Sequence changes in a minibinder against an Acinetobacter DUF7674 protein

The target was a DUF7674 domain-containing protein from unclassified Acinetobacter.

Target sequence: MINQEIFFDKLFDLVPKLRLFYENEKMEWLPDNPPVTFLMSNLAREILKERFDIDIFSKLFIIIEDGVNSEKIGDAVATGFLESLYFNSNNLEKKMFLSLMGVNSKTYIISLCEFHGISL

Starting binder: MSEFYASERFLRNLEKGLVEELLKPPDRESVERFVERFKRKVEESDFAMAEEAIEIAEYLGSLSPEELEEVREELQ

The two are predicted to dock like this:
């Protein structure tokens, strides 16, 4: 079972630049913490600022699927990280992301699109 | 349409996180400081539904700790 600490460790091992972003955010919020869903959304936006290859995104979506399936953080990963990553991406990225999503990640995105009338 | 997407489900889960963080500060002044920081961060993020997120934070920040606990239970 993945928790927040393990999710972030995997994410930052895959995309080391995100560790610096995360540490800077934590410092700016001291003595408080950012709400986790807000933090997740911002981390996903940081990923979209860079052009990673498909191998990195493939590993990323494995991490995302583990996160989405977590009882502890799944809602924050789905609504914060996954939504932000997918919906803020361009059309080519969306196509690639859909092909790389695990089952529960893809089900979540498809369900959300159907609810809001958004074409896939 | 906003360039950055945020759904109603995102806002509900953001609200859950805000309640958790707003129960931590030790006094009224610290709660107010958190809310002002959150508002600034939302504005900096060019965040879709920013007005809704800010309204939620302002509302939750106006609550007593006892009222916040009730909201946390309702969101469970």

All structures here, and all gains, losses and neutral effects, were computed rather than measured.

1. Leu18His replaced a leucine in binder helix 1 that rested against target Pro35. The mutant was predicted to bind far worse than the reference, meaning the best design so far, here the starting binder. Histidine only grazed Pro35, and its polar ring may have suited neither that nonpolar surface nor the binder's own packing.

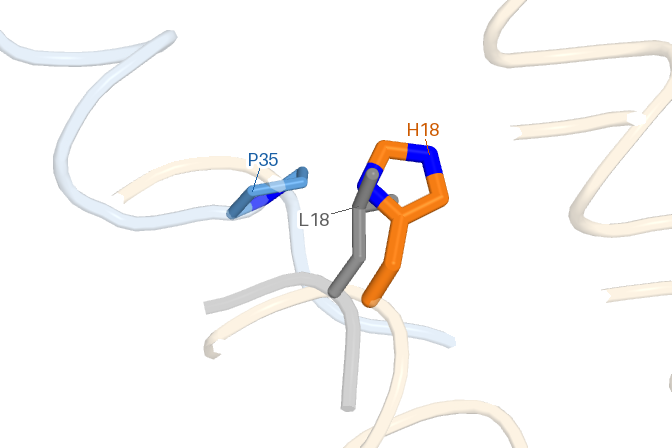
Leu18His beside target Pro35, with the old side chain gray, the new one orange and target residues blue. Each close-up shows one of several predicted models, with close polar atoms joined by dashes; the text goes by what most predictions agree on, which may be fewer bonds.

2. Leu14Phe/Leu18Glu/Arg37Tyr altered binder helices 1 and 2. Both leucines had touched target Pro35, with Leu14 also reaching target Phe38. Arg37 had leaned on target Trp29, hydrogen-bonded to the Trp29 and Leu30 backbone, and formed a salt bridge with Asp32. The combination was computed to be highly unfavorable. No reliable complex emerged, so contacts could not explain the result, though a charge beside Pro35 was a plausible liability.

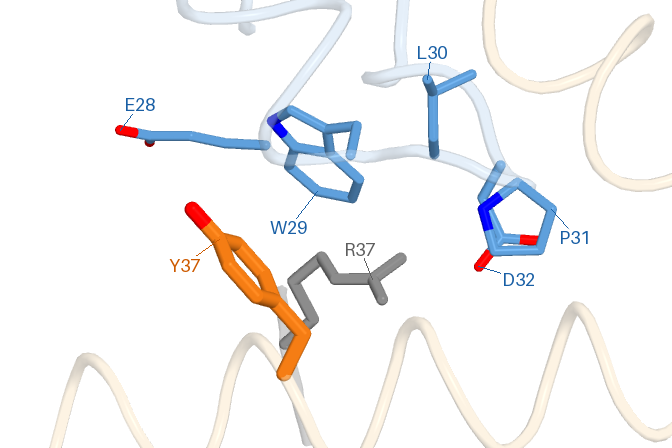
Arg37Tyr overlaid on the reference pose, near target Trp29, Leu30 and Asp32.

3. In Arg9Tyr/Glu21Ser/Phe34Leu, the original arginine had contacted target Tyr108, the glutamate target Asn33, and the helix 2 phenylalanine target Trp29, Asp32 and Pro35. This mutant greatly underperformed in silico. Tyr9 lay against target Leu112, Ser21 hardly reached Asn33, and Leu34 kept only Asp32. Losing the aromatic ring between Trp29 and Pro35 was a likely cost, although that change was not isolated.

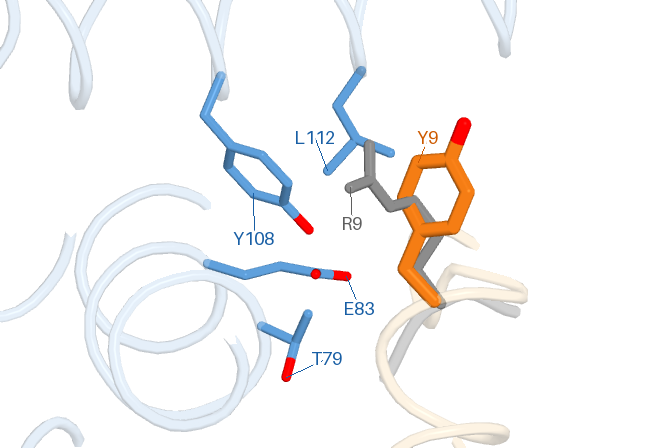
Arg9Tyr with target Thr79, Glu83, Tyr108 and Leu112.

4. Arg9Met/Leu14Asp/Gly17Val fell within binder helix 1, where Arg9 had met target Tyr108, Leu14 had covered target Pro35 and Phe38, and Gly17 had skimmed Pro35. Together the changes were predicted to weaken binding severely, and the binder could not be placed with confidence. Burying an aspartate against nonpolar rings is usually expensive, and valine might have added crowding.

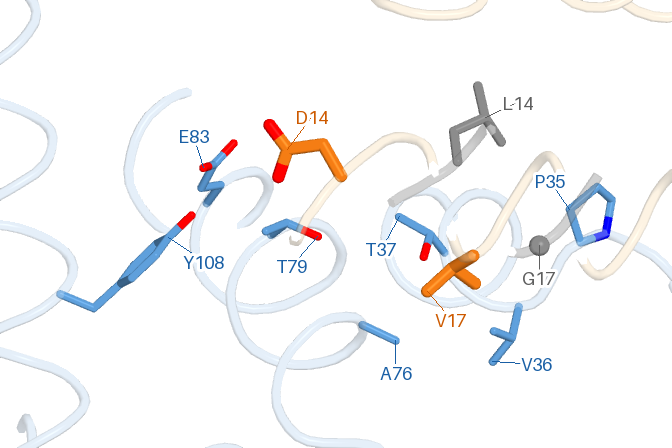
Leu14Asp/Gly17Val overlaid on the reference pose, near target Pro35, Val36, Thr37 and Thr79.

5. Phe10Thr/Pro25His/Arg37Lys replaced a helix 1 ring seated against target Thr37, Ser41, Thr79 and Gly80, a loop proline just brushing target Asp32, and the arginine holding target Trp29, Leu30 and Asp32. The mutant was predicted to bind much worse. Lys37 preserved the arginine's interactions, and His25 made no lasting contact. Thr10 gained a hydrogen bond to target Glu83 but kept only Thr79 of the ring's partners, and binder Leu14 left target Pro35. The missing phenylalanine therefore seemed the likeliest cause.

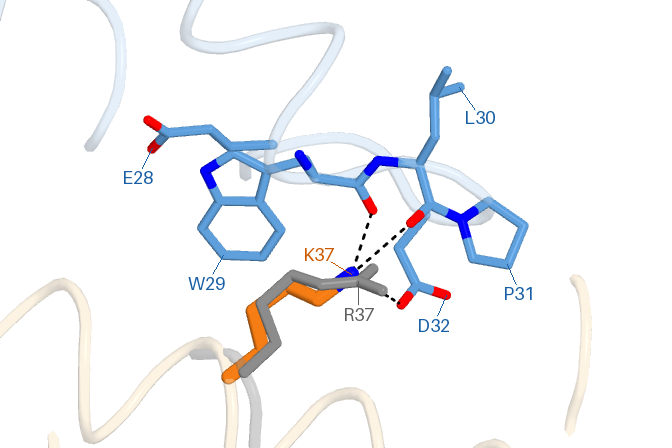
Arg37Lys with the target segment from Glu28 to Asp32.

6. Phe38Val shrank a binder helix 2 residue that had touched target Trp29, Pro35 and Phe38. The change was computed to be roughly neutral and was not kept. Valine retained only Trp29, and binder Leu18 and Phe34 lost Pro35. New hydrogen bonds, from binder Arg9 to target Ser111 and binder Asn13 to target Thr37, may have compensated.

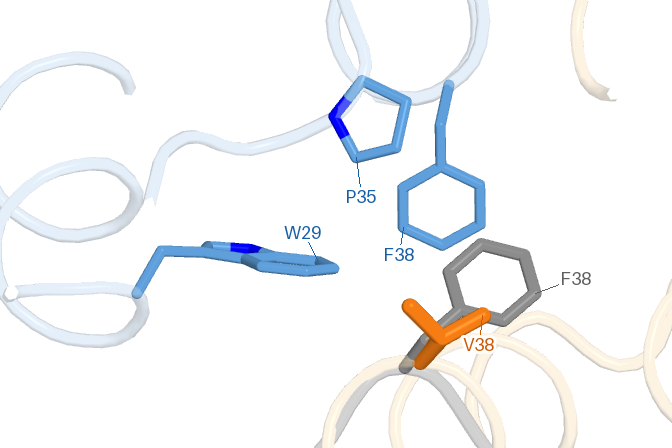
Binder Phe38Val facing target Trp29, Pro35 and Phe38.

7. Glu3Gln/Arg37Tyr/Ser45Leu changed a loop glutamate at the edge of target Asn88, the arginine paired with target Asp32, and a helix 2 serine against target Phe38. The set underperformed in silico. Gln3 had no stable partner, and Leu45 stayed on Phe38. Tyr37 contacted target Glu28 and Trp29 and hydrogen-bonded to Glu28, but gave up the arginine's backbone bonds and salt bridge. That exchange probably hurt, even though binder Arg33 picked up Asp32.

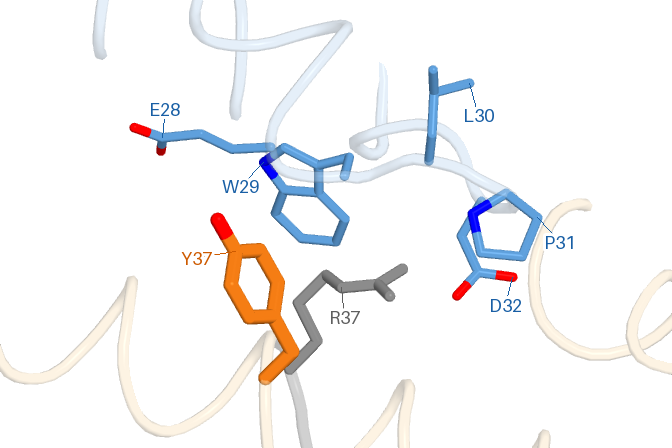
Arg37Tyr among target Glu28, Trp29, Leu30 and Asp32.

8. Phe34Met/Phe38His/Ser45Asn lay along binder helix 2. Both phenylalanines had contacted target Trp29 and Pro35, while binder Phe38 and Ser45 had met target Phe38. These changes were computed to be strongly unfavorable, leaving no trustworthy pose to inspect. Since position 38 had tolerated valine, the loss of Phe34 or the added polarity seemed a better explanation than the loss of binder Phe38 alone.

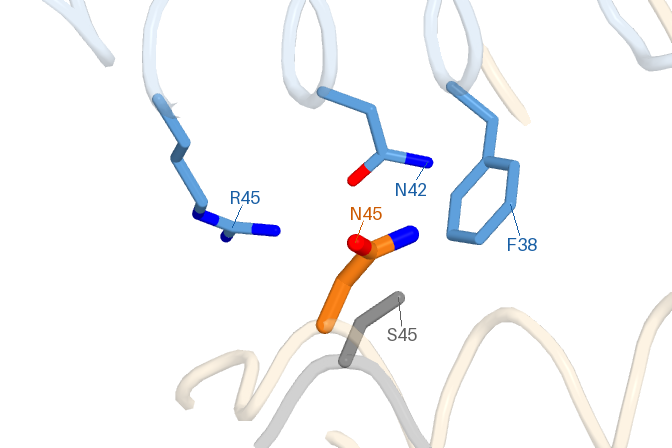
Ser45Asn overlaid on the reference pose, near target Phe38, Asn42 and Arg45.

9. Arg37Val/Phe38Gln/Lys41Glu replaced helix 2 residues that had all touched target Trp29. Arg37 had also paired with target Asp32, and Lys41 with target Glu25 and Glu28. The mutant was predicted to bind far worse, and its placement was uncertain. Removing positive charges and adding a negative one opposite this acidic patch presumably turned attraction into repulsion.

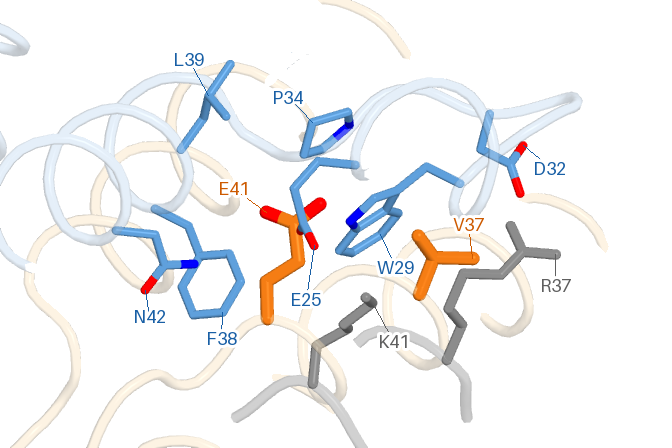
Arg37Val/Lys41Glu overlaid on the reference pose, near target Glu25, Trp29, Asp32 and Phe38.

10. Arg9Phe put an aromatic ring where the arginine had met target Tyr108. Predicted binding was essentially unchanged, and the starting binder remained the reference. Phe9 settled against target Leu112 instead, suggesting that one modest contact could replace another and that the charge was dispensable.

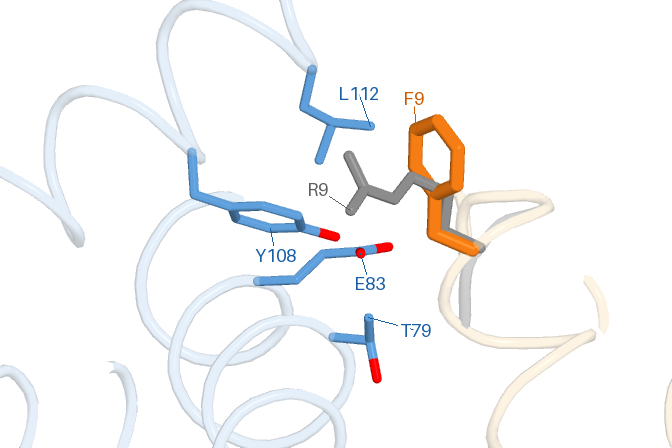
Arg9Phe with target Thr79, Glu83, Tyr108 and Leu112.

11. Glu21Gln/Phe34Lys/Phe47Gln changed the glutamate beside target Asn33, the ring spanning target Trp29, Asp32 and Pro35, and a loop phenylalanine that grazed target Ser41 and Arg45. The combination was predicted to weaken binding greatly. New polar contacts did form: Gln21 hydrogen-bonded to the Asn33 backbone, Lys34 paired with Asp32, and Gln47 bonded to target Ser41 and Asn42. However, binder positions 14, 18 and 34 all lost Pro35, and the polar gains apparently could not replace the nonpolar packing around Phe34.

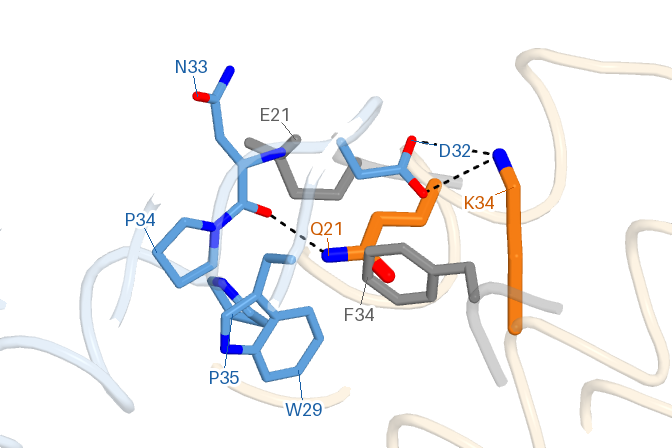
Glu21Gln/Phe34Lys near target Trp29, Asp32, Asn33 and Pro35.

12. Tyr5Phe removed the hydroxyl from a binder loop residue that lay against target Phe87 and made a backbone hydrogen bond to target Asn88. The mutant outperformed in silico and became the reference. Phe5 kept both interactions and also reached target Glu83, Leu112 and Ile118, while binder Ser7 gained a backbone bond to Glu83. Without a hydroxyl to accommodate, the ring probably fitted this largely nonpolar patch more closely.

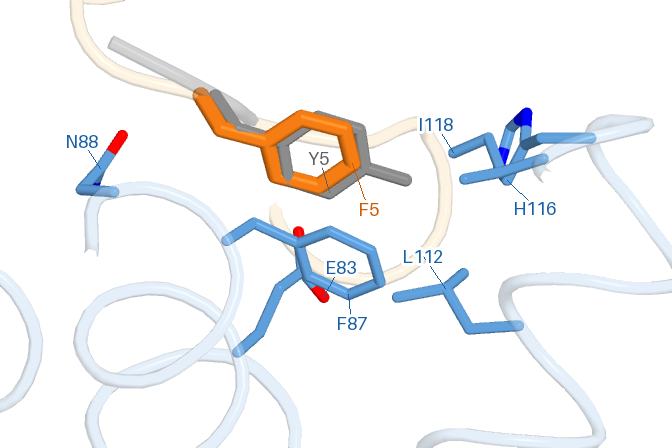
Tyr5Phe among target Glu83, Phe87, Asn88, Leu112 and Ile118.

13. Arg9Tyr replaced an arginine that now touched target Tyr108 and Leu112 and hydrogen-bonded to target Ser111. The computed effect was about neutral, so arginine stayed. Tyrosine kept Tyr108 and Leu112 without the hydrogen bond, implying that this bond contributed little.

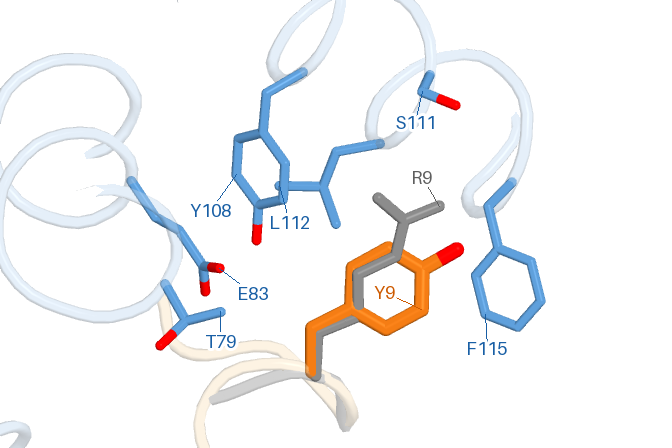
Arg9Tyr near target Tyr108, Ser111 and Leu112.

14. Ser7Gln lengthened a binder loop residue that held target Glu83 through side-chain and backbone hydrogen bonds. This change was computed to be very unfavorable. Gln7 found no steady partner, binder Phe5 lost Glu83, and binder Phe4 lost target Arg45 and Asn88. Glutamine was probably too long for the serine's niche and displaced the surrounding loop.

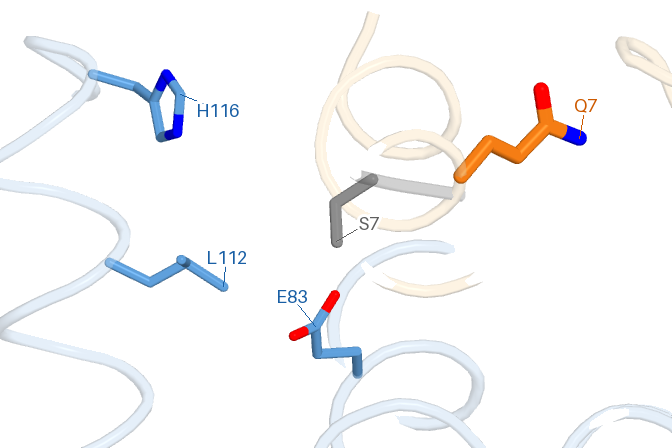
Ser7Gln with target Glu83, Leu112 and His116.

15. Asn13Asp/Gly17Ser/Arg37Lys involved binder helices 1 and 2. Asn13 had hydrogen-bonded to target Thr37 and touched Asp75 and Thr79, Gly17 had skimmed target Pro35, and Arg37 had held target Asp32 and the backbone from Glu28 to Leu30. The mutant was predicted to bind better and became the reference, with Phe5 retained. Ser17 rested on Pro35, Lys37 preserved the arginine's interactions, and binder Arg33 gained target Pro31 and a salt bridge to Asp32. Asp13 made a backbone bond to Thr37 but sat close to the like-charged Asp75. The added contacts may have outweighed that repulsion, though no single change could be credited.

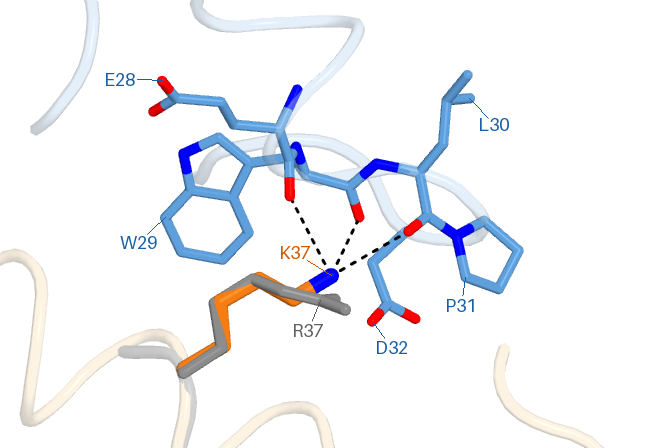
Arg37Lys beside target Glu28, Trp29, Leu30 and Asp32.

16. Phe47Leu replaced a binder loop ring that now lay against target Phe38. The mutant performed about as well in silico and was not carried forward. Leucine only brushed target Phe38, Ser41 and Arg45, so the ring's contact was probably minor.

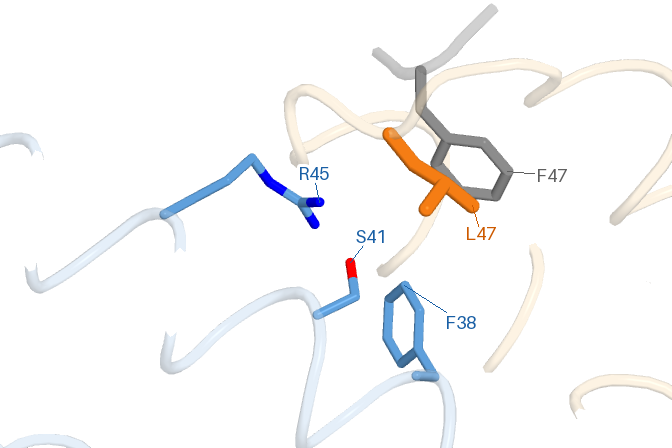
Phe47Leu near target Phe38, Ser41 and Arg45.

The best design overall was mutant 15, carrying Tyr5Phe/Asn13Asp/Gly17Ser/Arg37Lys. It was predicted to bind far better than the starting binder, with a confidently modelled interface.

Final binder: MSEFFASERFLRDLEKSLVEELLKPPDRESVERFVEKFKRKVEESDFAMAEEAIEIAEYLGSLSPEELEEVREELQ

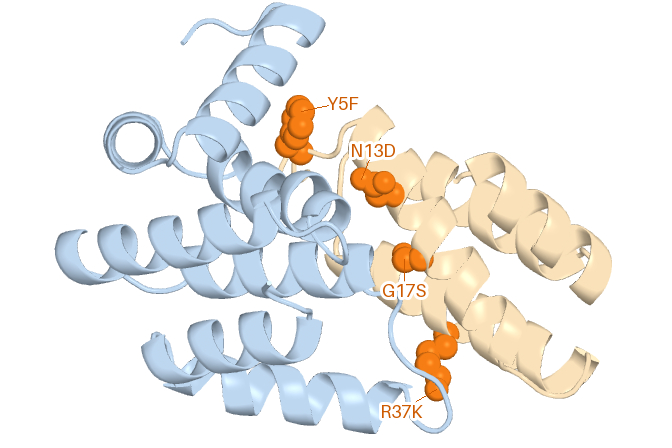
The final complex, with the target pale blue, the binder pale orange and side chains that differ from the start as orange spheres.

In the binder's N-terminal loop, the predictions favored phenylalanine over tyrosine at position 5, against target Phe87, and a small serine at 7, bonded to target Glu83. Along the helices they favored nonpolar side chains: Phe10 against target Thr37, Ser41, Thr79 and Gly80, and Leu14, Leu18 and Phe34 over the patch formed by target Trp29, Pro35 and Phe38. Of these helix residues, only Leu18 was changed alone.

Opposite target Glu25, Glu28 and Asp32, the predictions favored positive charges at binder positions 37 and 41, with lysine or arginine making the same contacts at 37. Binder Asp13 and Ser17 were favorable as a set with Lys37, while positions 9, 38 and 47 tolerated the aromatic or aliphatic replacements tried singly. The predictions argued against lengthening Ser7, stripping the positive charges from helix 2, and trading the nonpolar anchors for smaller or polar residues, even where new hydrogen bonds appeared.